Reading a minibinder's interface with a BON domain

The surface in question belongs to a BON domain-containing protein from Rhizobiaceae, and takes in one face of a helix, the loop after it and a neighbouring strand. The binder is an 88-residue helical miniprotein.

Target sequence: MVFKPATFHELPPTIEVENPTQAMLETAVADALGSDSALDATGVSVVARGATITLSGSVLTDEEVVRAIEVASRIDGVKRVDNRLSAQSPNLAWRGELN

Starting binder: SKKFKVTPEMKKRQAEILAMIEKEARKQGYSLEAIEKLKKVYINLMKKGNRVMFKVILRQTGEIIKAYGLEEAMKIYEELEKEVKKYQ

In silico complex, binder last:
Amino acid sequence: MVFKPATFHELPPTIEVENPTQAMLETAVADALGSDSALDATGVSVVARGATITLSGSVLTDEEVVRAIEVASRIDGVKRVDNRLSAQSPNLAWRGELN
Amino acid sequence: SKKFKVTPEMKKRQAEILAMIEKEARKQGYSLEAIEKLKKVYINLMKKGNRVMFKVILRQTGEIIKAYGLEEAMKIYEELEKEVKKYQ
């Protein structure tokens, strides 16, 4: 028997067997963010774990943070968005943050 | 404000990695379905200039390179990853 006979001709198990849906979710979310005309997502990183999307990095404004979460949340198969984004030009009164 | 830009050289290096992955998968008799999906996303990146998509594709190809043990592709990947990290 050949080591890892690959009877199904798939990519190695560590990536494709355990995470095929996560890779597809990541890709769909990244495409949606990068294609959205209402935000500049060039500073955003996208990672999927199960049905949870983690968004990290930065966008320009607090409004863009909200928009990024909305865009990611609408993708089929996404059940939760873990927001780790920061805004480069935050509205501190909107956020309720103090100096 | 310095934002991540996908340069022609980055696109070329990513295309080289994808070609190496496809060649290895074909040699081993693995299905090309997942690779074809990544290639479709990469083609969309080339048309739209989607910078978020490039970072996702790069990370996913890095995982595949490790799984296949592709030493030549890993060298290209490491250099490309360094270039992308400058914009973190």

All structures and outcomes here are computed, so each verdict reflects a modelled interface and not a binding experiment. Every change is made in the binder, and each mutant is built from and compared with the current lead, the best design so far.

1. What do V41I, G62E and Y68E do to the starting design? It has no reliable placement on the target, so the old residues have no known partners. The trio is predicted to be helpful and becomes the current lead. A pose emerges, although none of the new side chains touches the target consistently. The effect may be indirect, and no single change can claim it.

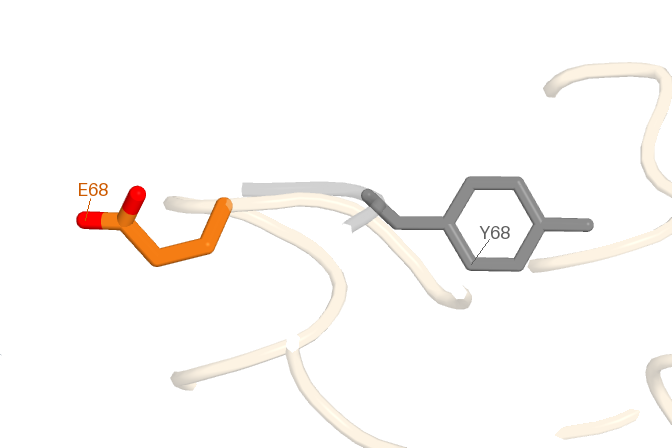
Y68E, with the old binder laid onto the new pose and no target residue near enough to draw; close-ups show old side chains in gray, new ones in orange and target residues in blue. In every panel, a dashed line is a polar contact in that particular model; a bond that most other predictions lack is treated as absent in the text.

2. How do R59P and L80M fare? R59, in the binder's third helix, forms a salt bridge with target E26 and a hydrogen bond to the backbone of V46. L80, in the fourth, rests against target M24 and T27. The pair is predicted to be severely damaging, leaving no credible pose. Proline is the likelier culprit, since it removes those polar links and disrupts a helix.

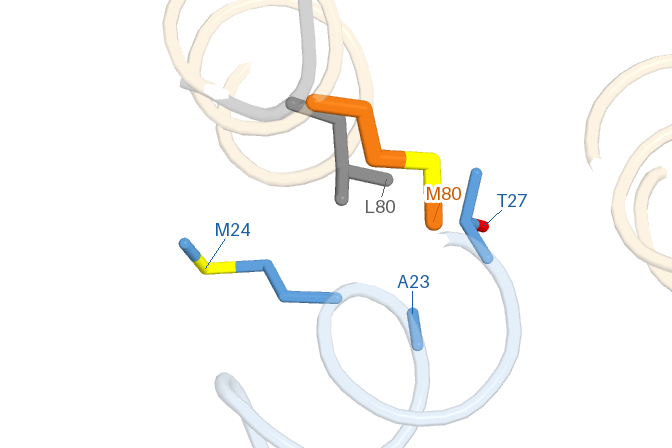
L80M laid onto the earlier pose, with target A23, M24 and T27.

3. What about V52T with E81K? V52, early in the third helix, sits against target A30, G34 and A41, while E81 has no lasting partner. These changes are predicted to be very harmful, and the binder no longer docks convincingly. Threonine is about valine's size, but its hydroxyl may suit this nonpolar patch poorly. The charge reversal could also contribute.

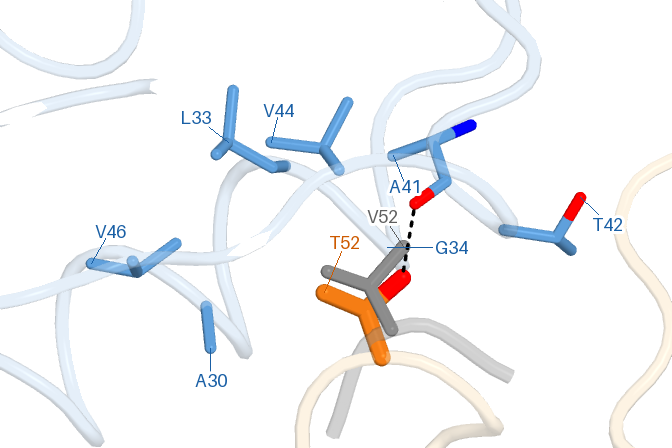
V52T near target A30, G34 and A41.

4. What happens with V6P and R51P? V6 lies in the binder's opening loop with no regular target contact, and R51 touches target T42. The combination is predicted to be advantageous, and both prolines join the current lead. P51 still meets T42 and P6 stays out of the interface, so contacts do not explain the gain. Position 51 begins the third helix, where proline often fits well and may steady the backbone.

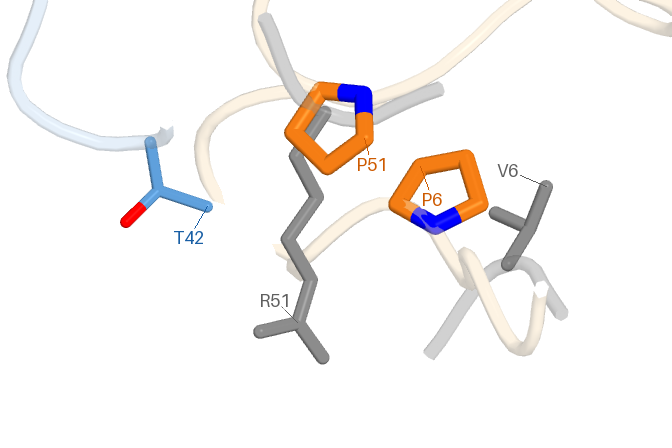
R51P and V6P, with target T42.

5. Where do V52Y and E79Y take the design? V52 occupies the patch formed by target A30, G34 and A41, and E79 leans on target M24. This mutant is predicted to be highly damaging, with no dependable pose. Tyrosine probably overfills the space at 52, though the other new ring may share the blame.

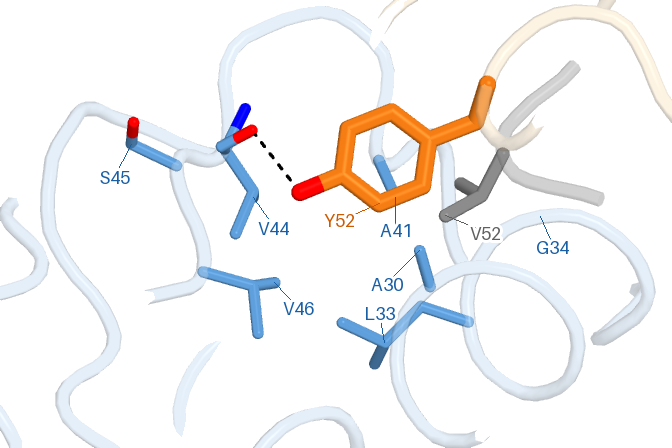
V52Y among target A30, G34, A41 and V44.

6. And V52I, together with E79D and Q88F? V52 and E79 have the same partners as before, and the binder's terminal Q88 just grazes target S35. The set is predicted to be strongly harmful; again the model cannot place the binder with confidence. A larger residue at 52 or a shorter one at 79 could upset the fit, but the three effects cannot be separated.

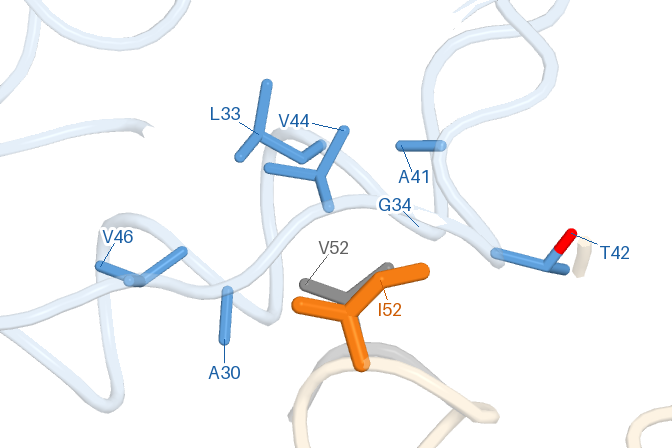
V52I beside target A30, G34, A41 and T42.

7. What follows from Q60E and A67V? Q60 lies against target A23 and hydrogen-bonds to E26, while A67 has no stable contact. Together they are predicted to be harmful. E60 puts a negative charge beside the target's negative E26, so repulsion is a plausible cause, and V67 finds no partner. The binder shifts, with its N50 trading hydrogen bonds to target D31 and S35 for one to the A30 backbone.

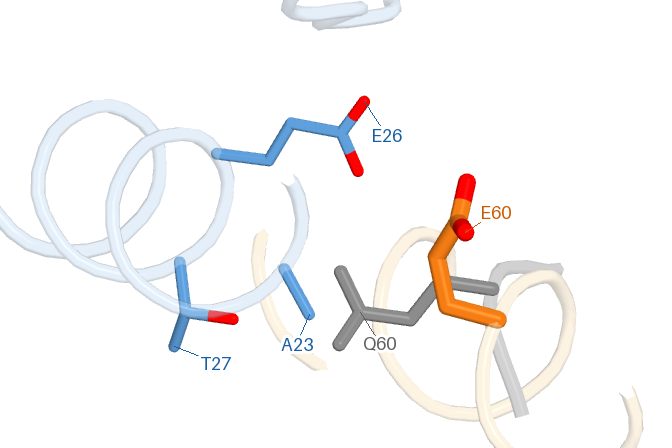
Q60E with target A23, E26 and T27.

8. How does the interface respond to M53F and I76H? M53 spreads across target T27, A30 and D31, and I76, in the fourth helix, covers target P20. The swap is predicted to be damaging. In an altered pose, F53 loses A30, H76 moves from P20 to A23, and the binder's E79 leaves target M24. Rigid rings may follow this helix face less well than the aliphatic side chains did.

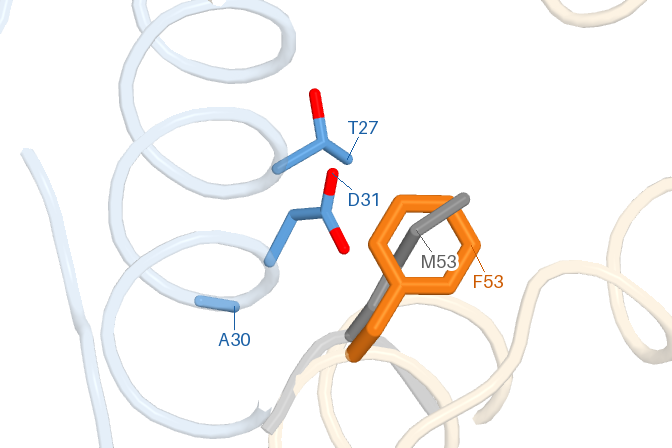
M53F near target T27, A30 and D31, with the old binder laid onto the new pose.

9. What comes of K37R and I64L? K37, in the second helix, makes no persistent target contact, and I64, in the third, only brushes target A23. This pair is predicted to be strongly advantageous and is carried forward. L64 now settles against A23, while R37 remains outside the interface. As the pose adjusts, binder N50 exchanges its earlier bonds to target D31 and S35 for one to the A30 backbone, and binder V84 and K85 engage D31. Leucine's shape and its preference for helices may explain the gain, although it is not tested alone.

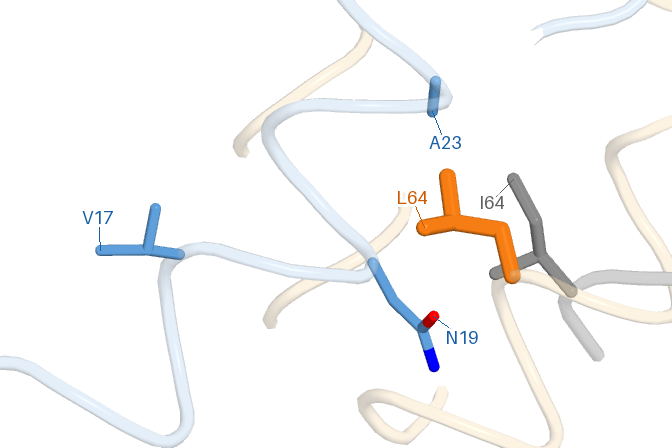
I64L with target V17, N19 and A23.

10. What is the effect of K48L with L80I? K48 has no steady partner on the target, whereas L80 contacts target M24 and T27. The result is predicted to be very damaging. I80 keeps both partners and L48 gains none, but binder N50 loses its bond to the target's A30 backbone and K85 lets go of D31. Either change might disturb these loops indirectly.

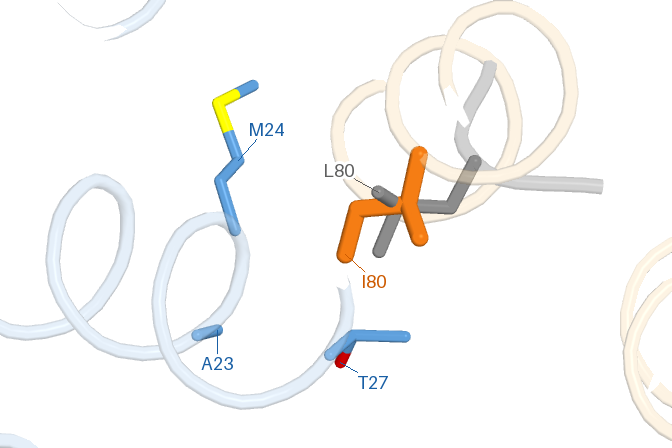
L80I beside target A23, M24 and T27.

11. What do L58F, R59K and Q60T do to the third helix? L58 does not regularly meet the target. R59 bonds to target E26 and the V46 backbone, and Q60 contacts A23 and E26. The three are predicted to be severely harmful. F58 makes no contact, K59 and T60 only skim the target, and the displaced binder loses the contact between its L64 and target A23. Positive charge alone seems insufficient at 59: lysine lacks arginine's broad hydrogen-bonding group, and threonine at 60 lacks glutamine's reach.

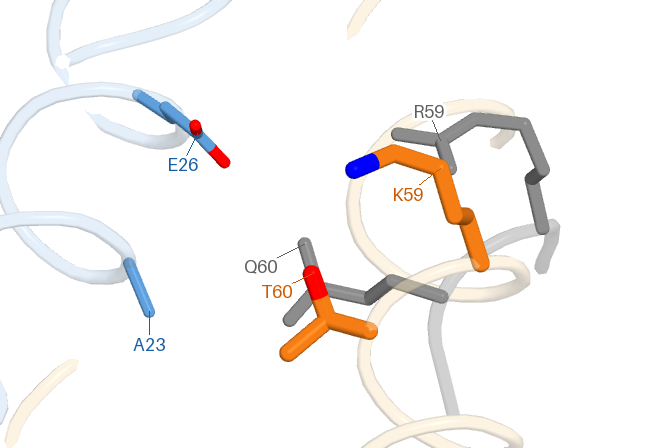
Q60T and R59K near target A23 and E26, with the old binder laid onto the new pose.

12. How does L80I fare alongside Y30F and Y42F? Neither binder tyrosine holds a target contact, and L80 lies on target M24 and T27. This version is predicted to be harmful. I80 retains those neighbours and the phenylalanines add none, but the pose moves and binder Q60 switches its hydrogen bond from target E26 to T27. The edited residues' own contacts do not account for the decline.

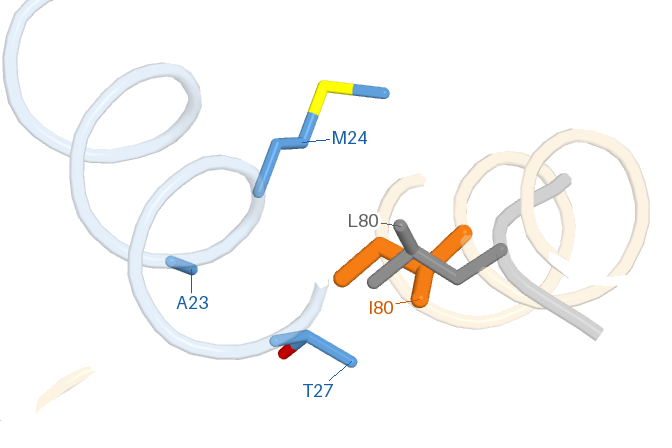
L80I with target A23, M24 and T27.

13. What about L64I and I76Y? L64 sits against target A23, and I76 against P20. Combined, they are predicted to be highly damaging. Y76 touches target A23 and M24 and hydrogen-bonds to T27 and the A23 backbone. Yet I64 loses its contact, and the binder moves, pulling E68 off target P20 and V84 off D31. The tyrosine's new bonds may come at the cost of the overall fit, and the result is consistent with a preference for leucine at 64.

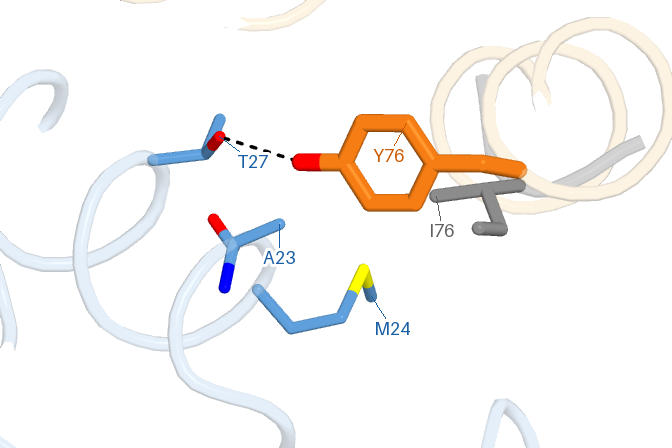
I76Y near target A23, M24 and T27, with the old binder laid onto the new pose.

14. What happens when V52I is paired with A67L? In the current lead, V52 meets target A30 and A41, and A67 meets N19. The outcome is predicted to be harmful. I52 additionally reaches target T42 and L67 stays on N19, but binder M53 and V56 both lose target A30. Extra bulk may prop the third helix away from the surface.

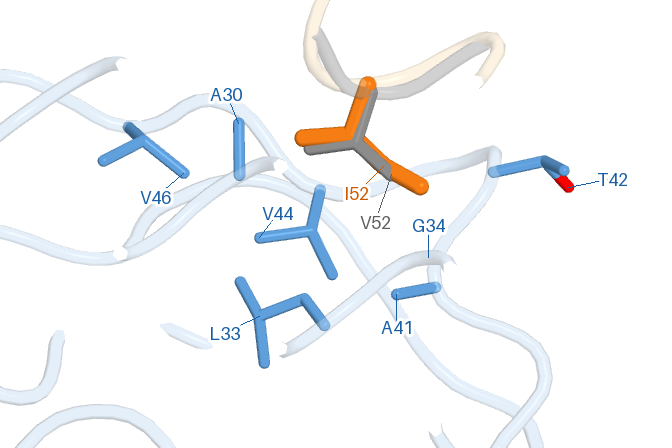
V52I next to target A30, A41 and T42.

15. How do A67Y and E68R play out? Late in the third helix, A67 touches target N19, and E68 touches N19 and P20. The pair is predicted to be damaging. Y67 has no consistent partner, and R68 lies against target T21 instead. These larger side chains seem to match the beginning of the target helix less well.

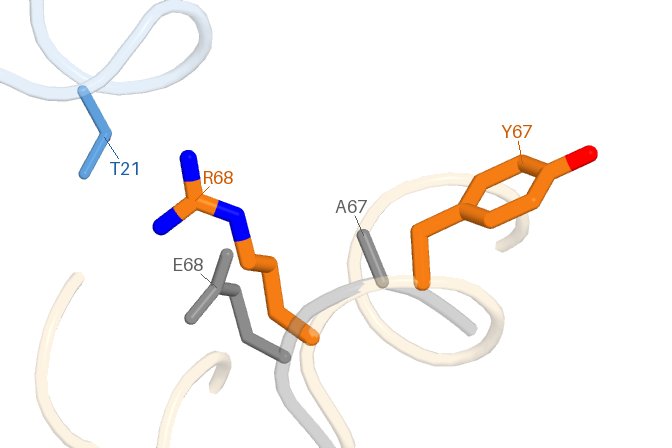
E68R and A67Y with target T21, the old binder laid onto the new pose.

16. What if P51R and E68Y restore two starting residues? P51 contacts target T42, and E68 contacts N19 and P20. Reverting them is predicted to be very harmful. R51 still touches T42, but Y68 moves to target V17, and in the shifted pose binder N50 and K85 lose their bonds to target A30 and D31, respectively. This supports keeping the proline and glutamate without showing which matters more.

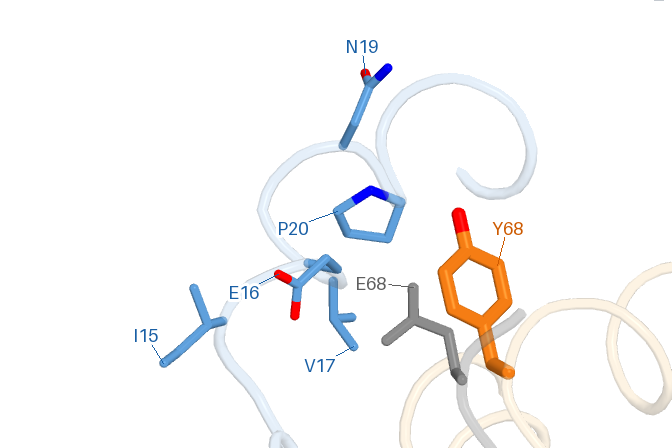
E68Y near target V17, N19 and P20.

17. What do N50H and V52W bring? N50, in the loop before the third helix, hydrogen-bonds to the backbone of target A30 and D31 and touches G34. V52 rests on target A30 and A41. The two are predicted to be severely damaging, and no trustworthy pose remains. Tryptophan is probably too large here, and histidine may not reproduce asparagine's bonds.

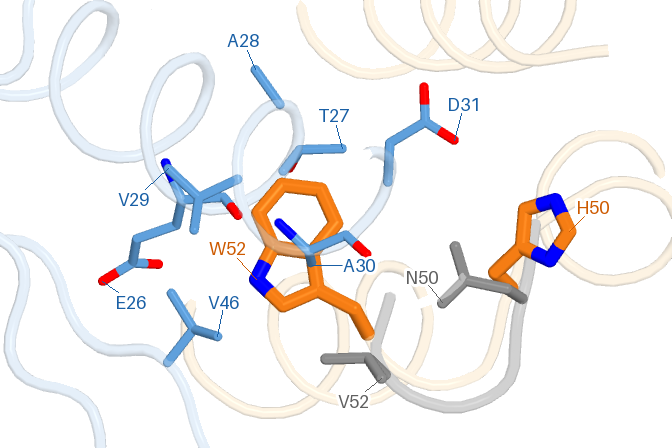
V52W and N50H laid onto the earlier pose, with target T27, A30, D31 and V46.

18. What does L80I do in the company of K3R and Q14E? K3 and Q14, early in the binder, have no regular target partners, while L80 has target M24 and T27. This mutant is predicted to be harmful. R3 and E14 make no contacts and I80 keeps leucine's, but binder Q60 again swaps target E26 for T27. Every mutant carrying L80I falls behind, which suggests that branching next to the backbone fits poorly here, though it is never tried alone.

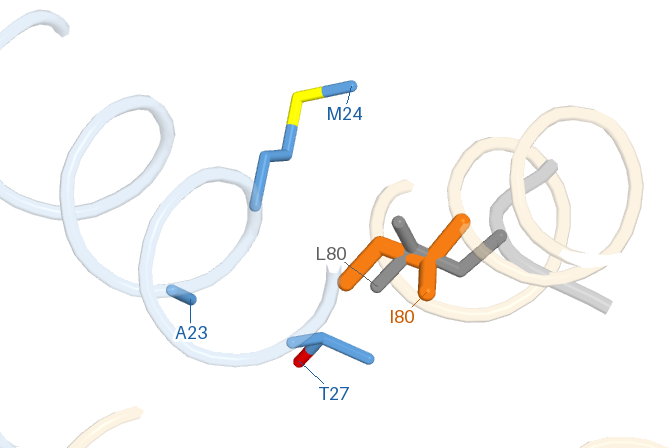
L80I alongside target A23, M24 and T27.

19. What is the result of N50S and L80S? N50 bonds to the backbone of target A30 and D31 and lies against G34, and L80 covers target M24 and T27. The serines are predicted to be damaging. The pose shifts, S50 keeps only the G34 contact, and S80 scarcely reaches T27. Serine is probably too short for the first job and too small and polar for the second.

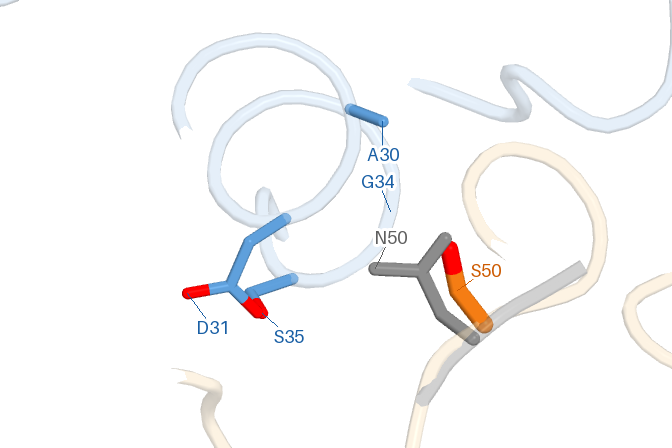
N50S with target A30, D31, G34 and S35.

The best design overall is mutant 9, which carries V6P, K37R, V41I, R51P, G62E, I64L and Y68E. It is predicted to be far better than the start, with a confidently modelled interface.

Final binder: SKKFKPTPEMKKRQAEILAMIEKEARKQGYSLEAIERLKKIYINLMKKGNPVMFKVILRQTEELIKAEGLEEAMKIYEELEKEVKKYQ

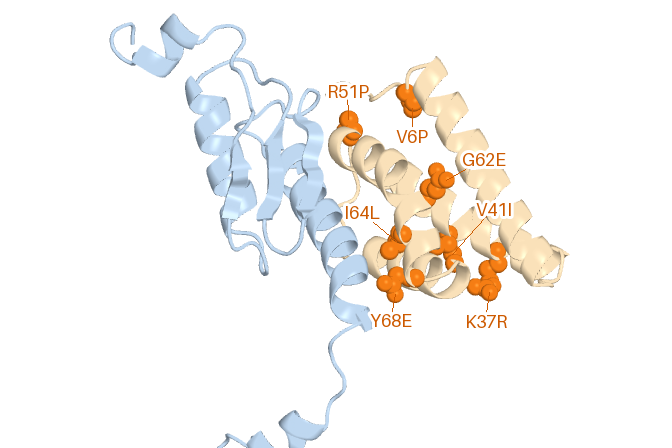
The final complex, with the target in pale blue, the binder in pale orange and side chains that differ from the start as orange spheres.

So what does this target want? The predictions favor compact nonpolar side chains along its helix: the binder's V52 against A30 and A41, M53 against T27 and A30, V56 against E26 and A30, L64 against A23, I76 against P20, and L80 against M24 and T27.

Polar groups frame that strip. The modelled interface uses arginine at binder position 59 for target E26 and the V46 backbone, neutral glutamine at 60 for E26, and asparagine at 50 for the A30 and D31 backbone. Binder K55, never varied, bonds to the backbone of target T42 and V44. At the edges, binder P51 meets target T42, A67 and E68 sit by N19 and P20, and V84 and K85 rest on D31.

The predictions argue against replacing the binder's V52, putting aromatic rings at 53, 67, 68 or 76, using isoleucine at 64 or 80, placing an acid beside target E26, or putting proline in the middle of the third helix. Because the changes always come in groups, these preferences are inferences, best supported where several mutants agree.